# Shaping a minibinder against an EfeO-type cupredoxin-like protein

The target is an EfeO-type cupredoxin-like domain-containing protein from Nitrospirota, and the sequence here may represent a single domain of it. The site of interest is a patch of surface loops.

Target sequence: MSWRLFFFVLATSTLIAWPTSATPPATQVLMDSGSPYYVPAAVTVTAGGAIRWENPTPTHHTVTHDACLEETGRCAFDSGAVEPGGAYTIPSLPPGRYPYQCRIHPIMRGMIIVTESPLLPSQT

Starting binder, a helical minibinder of 84 residues: MSIEKWRREMKKIFKNVSGETLLKRFDEFIEELYKEYGGELTKEDAEEIKEFLENDLGINEKNISEEEAKELLRFLIREFLKNR

The predicted pose of the binder on its target:
Amino acid sequence: MSWRLFFFVLATSTLIAWPTSATPPATQVLMDSGSPYYVPAAVTVTAGGAIRWENPTPTHHTVTHDACLEETGRCAFDSGAVEPGGAYTIPSLPPGRYPYQCRIHPIMRGMIIVTESPLLPSQT
Amino acid sequence: MSIEKWRREMKKIFKNVSGETLLKRFDEFIEELYKEYGGELTKEDAEEIKEFLENDLGINEKNISEEEAKELLRFLIREFLKNR
């Protein structure tokens, strides 16, 4: 009498592999000593995308969300001084618009636009 | 507003900046800075800023150009005067 339960070997095994999601590549912004002081001055990223600033200039700069400068503002990011040759990365931001500046050099201004993750292309 | 708020904010902003280097530049430029601020920057204010540069910032051997040091010092002073 063979009671080998191996025949229950799992015609219906539900082992679920975790879906792998692609992480979007980081969007790059270069700091510059001339206008536009952030290159590109405006960037659009999909939600979940990282943004990386690099400072190839010989001077210190910041990446400061304008709301951080307001008493009642919702500060979303503020790098502090980014040294020459340094970098600053924001891993993700919620959808929205984020004007920012250098606190040290207020003439340096930029814009981050975060859109919702792309879904199926709109047919309408 | 307070000097303690200014210390916390500047320490965060300048965590990667050499306090020793800025202090040397501050001493070099202090008479020019007094004139630039038209008496608004007092000797007592300057002593508070020097204490911050000496005690609150780390040591970093990276060079800071004369012009960069002036820009950073002007920023420090503007923020100090706003908060005192």

The target's loops run through Pro58 to Thr62, Asp78 to Pro84, and Arg103 to Pro106. All structures and binding outcomes here are computed predictions, not measurements. Each step mutates the running best, beginning with the starting binder, which cannot be placed on the target with confidence.

## Step 1: V17R

V17R probably impairs binding, going by the prediction. This binder loop position trades a small hydrophobic side chain for a long, positive one. Neither version has a reliable pose, so contacts cannot explain the result, and the starting binder stays.

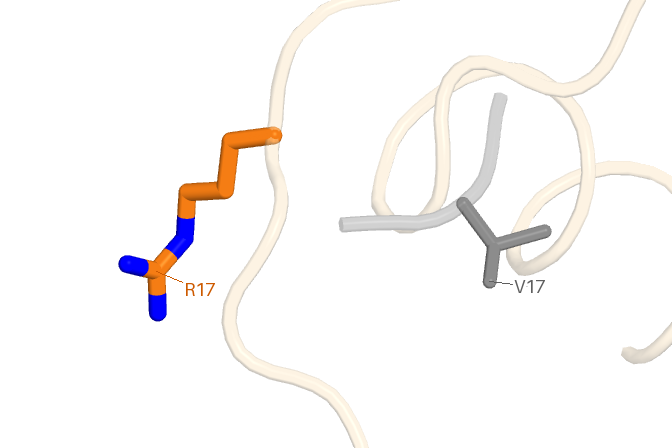
V17R, with the old binder laid onto the new pose, the old side chain gray and the new one orange; target residues, otherwise blue, are too distant to be drawn. Dashes in these pictures mark polar contacts in a single prediction; only those that persist from model to model count as bonds in the text.

## Step 2: F14L/E71D

In simulations of the complex, the F14L/E71D variant is predicted to bind more favorably than the running best. A defined pose now appears. Binder Leu14, in helix 1, only grazes target Ala81, while binder Asp71, in helix 4, hydrogen-bonds to target His105. The shorter acid may hold its carboxylate at a better distance from the histidine ring, but the two mutations cannot be credited separately. Both carry forward.

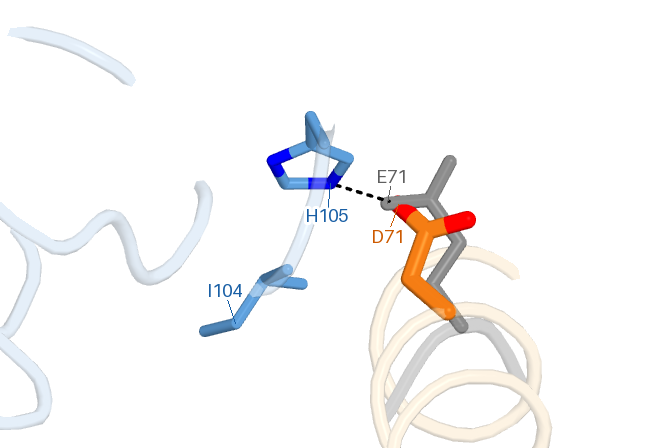
E71D beside target Ile104 and His105.

## Step 3: K12R

The way I see it, K12R is a gain for predicted binding. In binder helix 1, Lys12 has no lasting contact, whereas Arg12 forms a salt bridge with target Asp78. Arginine's broad guanidinium group pairs well with a carboxylate, which plausibly helps in this background, though the nearby positive charge of target Arg103 may offset the benefit. K12R is kept.

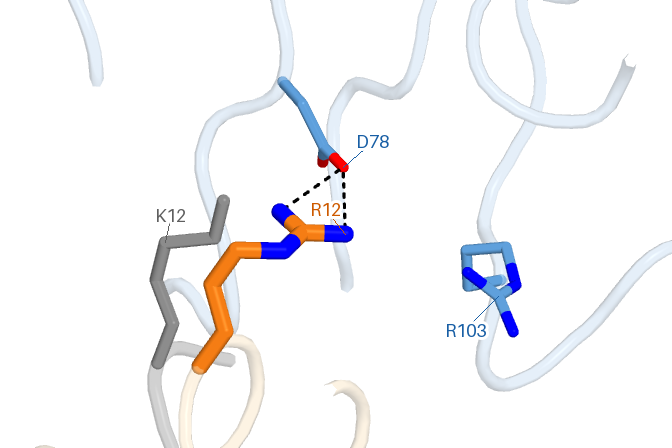
K12R with target Asp78 and Arg103.

## Step 4: R78D

R78D is predicted to impair binding. Binder Arg78, in helix 4, hydrogen-bonds to the backbone of target Arg103 and Ile104 and rests against target Pro106. With aspartate there, the binder has no dependable placement. My inference is that the loop's backbone carbonyls need a long hydrogen-bond donor, and aspartate supplies neither the reach nor the donor groups. Arg78 stays.

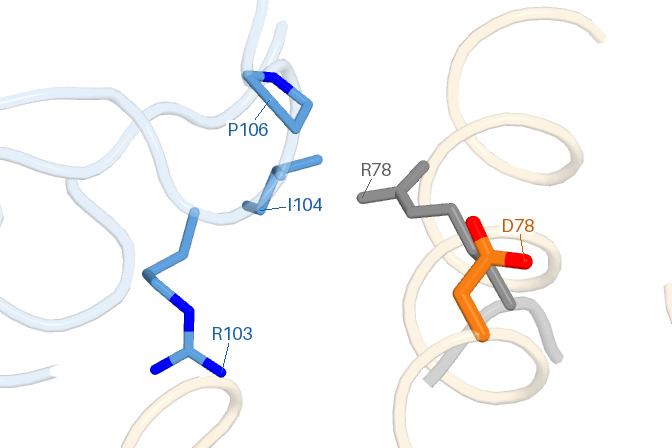
R78D with target Arg103, Ile104 and Pro106.

## Step 5: L14Y/E79R

In the modelled complex, L14Y/E79R binds far less favorably than the running best. Beforehand, binder Leu14 brushes target Ala81 and binder Glu79, in helix 4, forms a salt bridge with target Arg103. Afterward, the pose is uncertain. Reversing the charge could set one arginine against another, and tyrosine could crowd helix 1, so either may be responsible. Both are dropped.

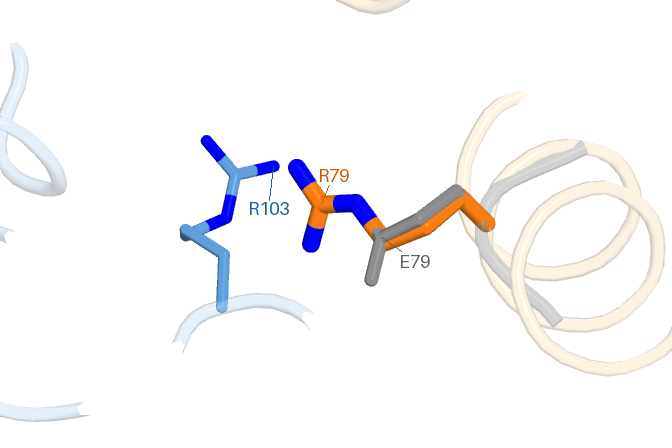
E79R near target Arg103, with the variant laid onto the earlier design's pose.

## Step 6: M10Q/F75W

I read M10Q/F75W as a loss for predicted binding. Binder Met10, in helix 1, has a glancing contact with target Arg103 that glutamine does not maintain. In binder helix 4, Trp75 lies against target Arg103 and Ile104 just as Phe75 does, but binder Glu79 loses its salt bridge. The larger ring may shift the target arginine, or the polar glutamine may unsettle helix 1. Neither mutation is kept.

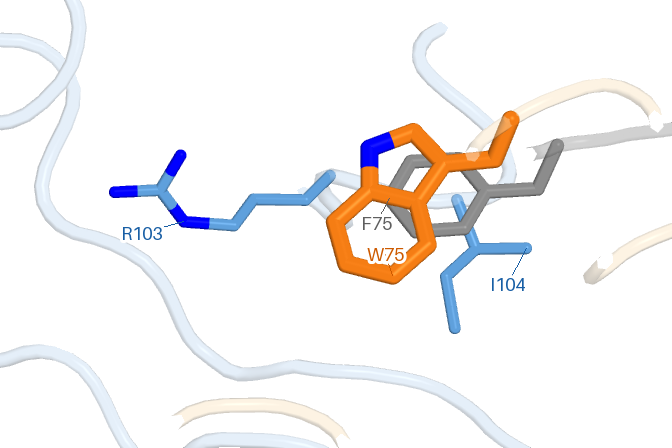
F75W with target Arg103 and Ile104.

## Step 7: L72Y

L72Y probably weakens binding, as modelled. Binder Leu72, in helix 4, sits against target His60. Tyrosine keeps that contact, adds hydrogen bonds to the histidine's backbone and side chain, and reaches target Ile104. Binder Asn16 also gains a hydrogen bond to target Glu83. These richer contacts do not explain the loss, though the bulky phenol may be awkward to accommodate. Leu72 stays.

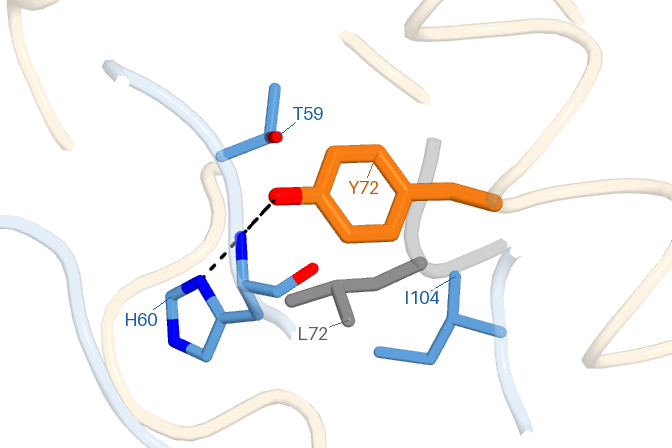
L72Y with target Thr59, His60 and Ile104.

## Step 8: D71N/E79R

In the computed complex, D71N/E79R binds much less favorably than the running best. The variant replaces two working acids: binder Asp71, which touches and hydrogen-bonds to target His105, and binder Glu79, which pairs with target Arg103. No reliable pose remains. E79R is shared with the large loss in step 5, which makes it a suspect, but neither variant isolates it. Both mutations are discarded.

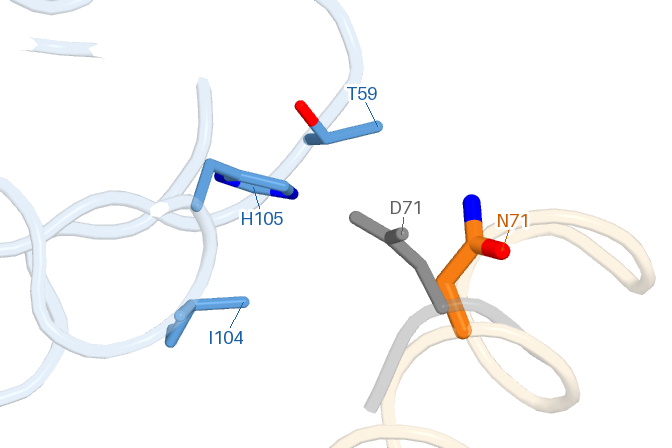
D71N with target Thr59, Ile104 and His105, the variant laid onto the earlier design's pose.

## Step 9: L72I

To my eye, L72I is a gain for predicted binding. The side chain's contact moves from target His60 to target Ile104, and binder Glu68 picks up a hydrogen bond to the target His60 backbone. Isoleucine is the same size as leucine but branches nearer the main chain. Taken with the tyrosine result, this suggests that a compact, well-fitted shape matters more here than extra contacts. L72I carries forward.

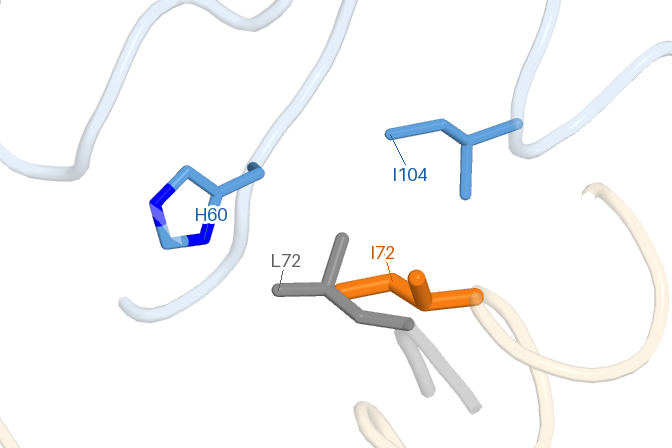
L72I with target His60 and Ile104.

## Step 10: R12K/F75K

R12K/F75K is expected to impair binding severely. In the running best, binder Arg12 pairs with target Asp78 and binder Phe75 covers target Arg103 and Ile104. The variant finds no settled pose. I suspect F75K, which removes a ring and brings a positive charge toward the target arginine, but R12K also undoes an earlier gain. Neither is kept.

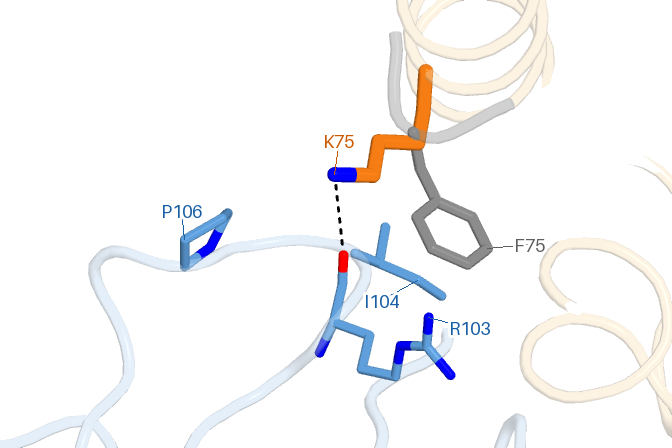
F75K with target Arg103, Ile104 and Pro106.

## Step 11: E68D/F75Y

In simulations, E68D/F75Y is predicted to bind far more favorably than the running best. Binder Asp68, in helix 4, preserves the glutamate's contact with target Thr59 and its hydrogen bonds to the backbone and side chain of target His60, and now also nestles against that histidine. Binder Tyr75 keeps the ring contact with target Arg103 and Ile104, and binder Ile72 gains contact with target His60.

The shorter acid may draw the helix closer to the loop, although the tyrosine's share cannot be separated out. Binder Glu79 loses its salt bridge to target Arg103, so that pairing looks dispensable here. Both mutations carry forward.

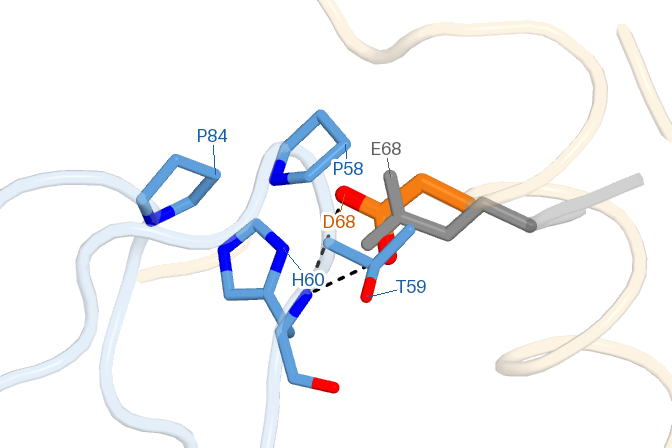
E68D with target Pro58, Thr59, His60 and Pro84.

## Step 12: D68V

The way I see it, D68V is a large loss for predicted binding. Valine still touches target Thr59, but the hydrogen bonds and packing with target His60 disappear. Because this mutation comes alone, it is good evidence that the position needs a polar partner for the histidine and its backbone. Asp68 stays.

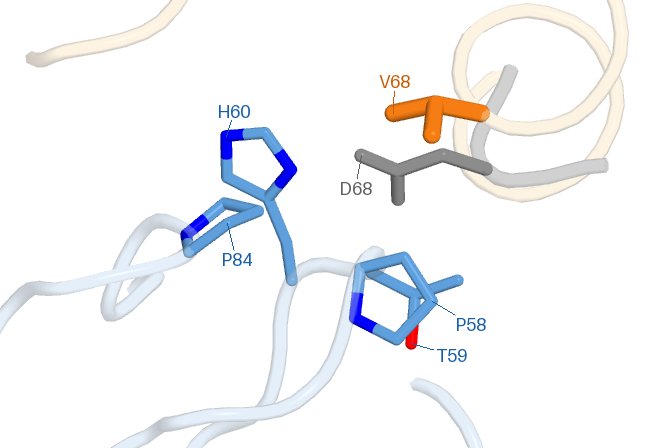
D68V with target Pro58, Thr59, His60 and Pro84.

## Step 13: A46K/Y75E

A46K/Y75E is predicted to weaken binding sharply. Binder Ala46, in helix 3, has no persistent target contact, while binder Tyr75 lies across target Arg103 and Ile104. The variant cannot be placed reliably. Losing the ring is the more direct explanation, though this pair cannot exclude an effect of lysine on the binder's fold. Both are dropped.

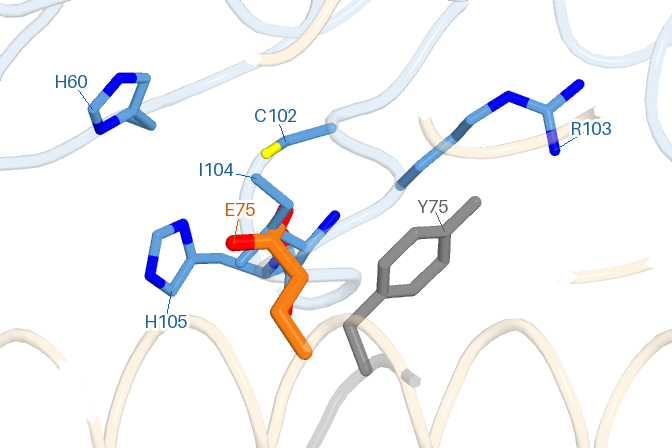
Y75E with target His60, Cys102, Arg103, Ile104 and His105, the variant laid onto the earlier design's pose.

## Step 14: R12K

In the modelled complex, R12K binds about as favorably as the running best. Lysine gives up the salt bridge to target Asp78 but also escapes the like charge of target Arg103, and the two effects may roughly cancel. Arginine's advantage in step 3 perhaps matters less now that helix 4 fits better. The running best retains Arg12.

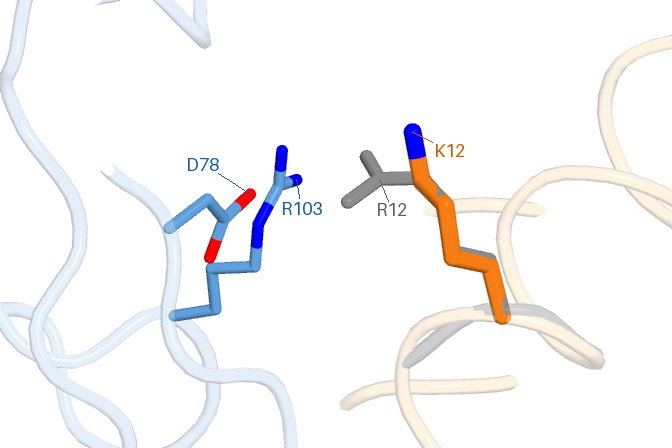
R12K with target Asp78 and Arg103.

## Step 15: L14W/D71H

I take L14W/D71H to be a heavy loss for predicted binding. Binder Trp14 presses against target Ala81 and Ile104. Binder His71 touches target Ile104 and His105 but lacks the aspartate's hydrogen bond. Although binder Tyr75 gains a hydrogen bond to target Arg103, binder Ile13 leaves target Gly80 and binder Arg78 loses its hydrogen bonds to the target backbone. One or both larger rings may be levering the binder out of its seat. Neither is kept.

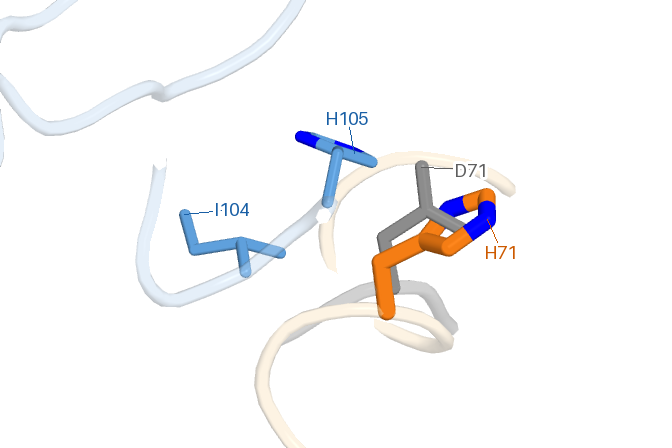
D71H with target Ile104 and His105.

## Step 16: Y75E

Y75E on its own is expected to impair binding greatly. The glutamate still touches target Arg103 and even forms a salt bridge with it. However, contact with target Ile104 goes, as do the hydrogen bonds from binder Arg78 to the target backbone. A charge pair seems a poor substitute for a ring covering both residues, and Y75E alone could account for step 13. Tyr75 stays.

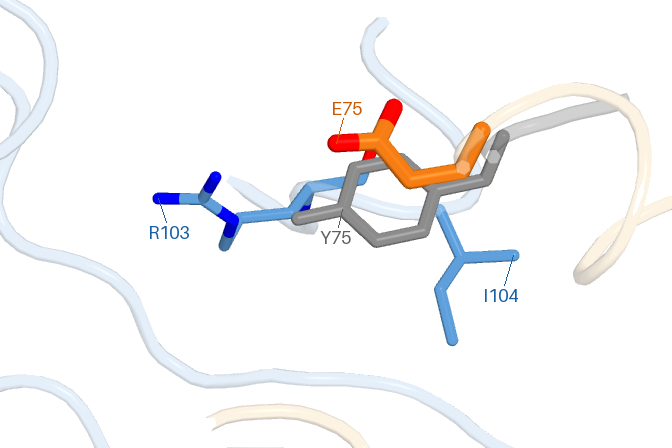
Y75E with target Arg103 and Ile104.

## Step 17: I13K/D71I

In the computed complex, I13K/D71I binds far less favorably than the running best. Binder Ile13, in helix 1, fits against target Gly80 and Arg103 and shares a main-chain hydrogen bond with target Ala81, while binder Asp71 hydrogen-bonds to target His105. The variant has no trustworthy pose. Lysine would bring positive charge near the target arginine, and an isoleucine side chain cannot hydrogen-bond to the histidine, so either could contribute. Both are discarded.

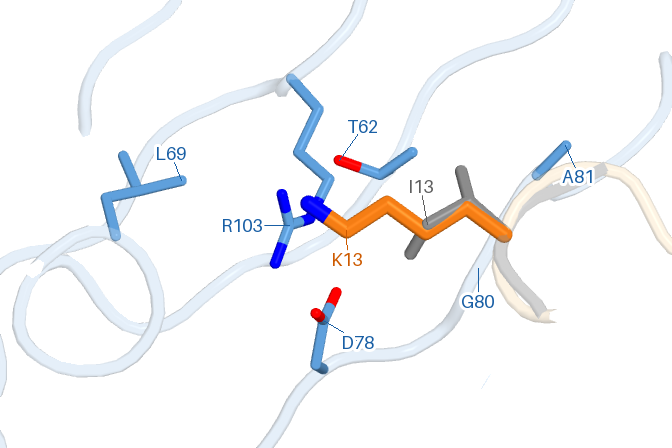
I13K with target Thr62, Leu69, Asp78, Gly80, Ala81 and Arg103, the variant laid onto the earlier design's pose.

## What this target wants from a binder

The overall best is the design from step 11, carrying K12R/F14L/E68D/E71D/L72I/F75Y. It has a confidently modelled interface and is predicted to bind far better than the start.

Final sequence: MSIEKWRREMKRILKNVSGETLLKRFDEFIEELYKEYGGELTKEDAEEIKEFLENDLGINEKNISEEDAKDILRYLIREFLKNR

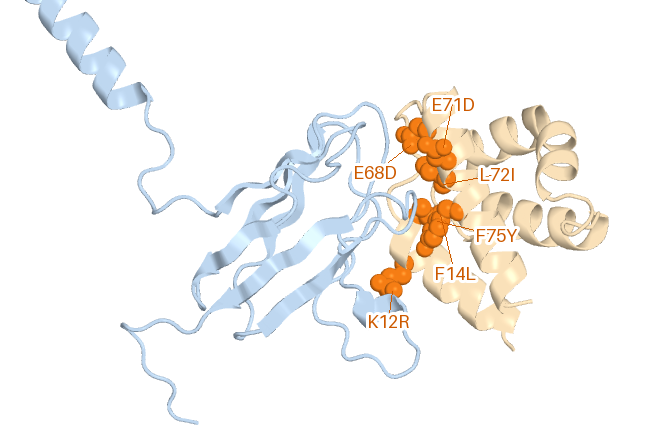
The whole final complex, with the target pale blue, the binder pale orange and side chains that differ from the start as orange spheres.

The predictions favor an interface carried mainly by binder helix 4. They point to a short acid at position 68 for target His60, and a compact, branched hydrophobe at 72 beside it. Position 75 suits a tyrosine or phenylalanine ring over target Arg103 and Ile104, and position 78 an arginine reaching that loop's backbone. Aspartate at 71, facing target His105, also appears favored, though it is never changed alone.

Binder helix 1 adds Ile13 against target Gly80 and Arg103, while arginine and lysine do about equally well at position 12 in the final background. From the binder's loops, Val17 rests on target His60 and Lys62 forms a salt bridge with target Glu83, a pairing no mutation tests.

The predictions disfavor valine at binder position 68, tyrosine at 72, acids at 75 or 78, and arginine at 17. Large rings at 14 and positive charges at 13, 75 or 79 look risky too, on the weaker evidence of paired mutations. Above all, they favor preserving a snug fit and the hydrogen bonds to the target's loop backbones, since extra contacts from larger side chains bring no predicted gain here.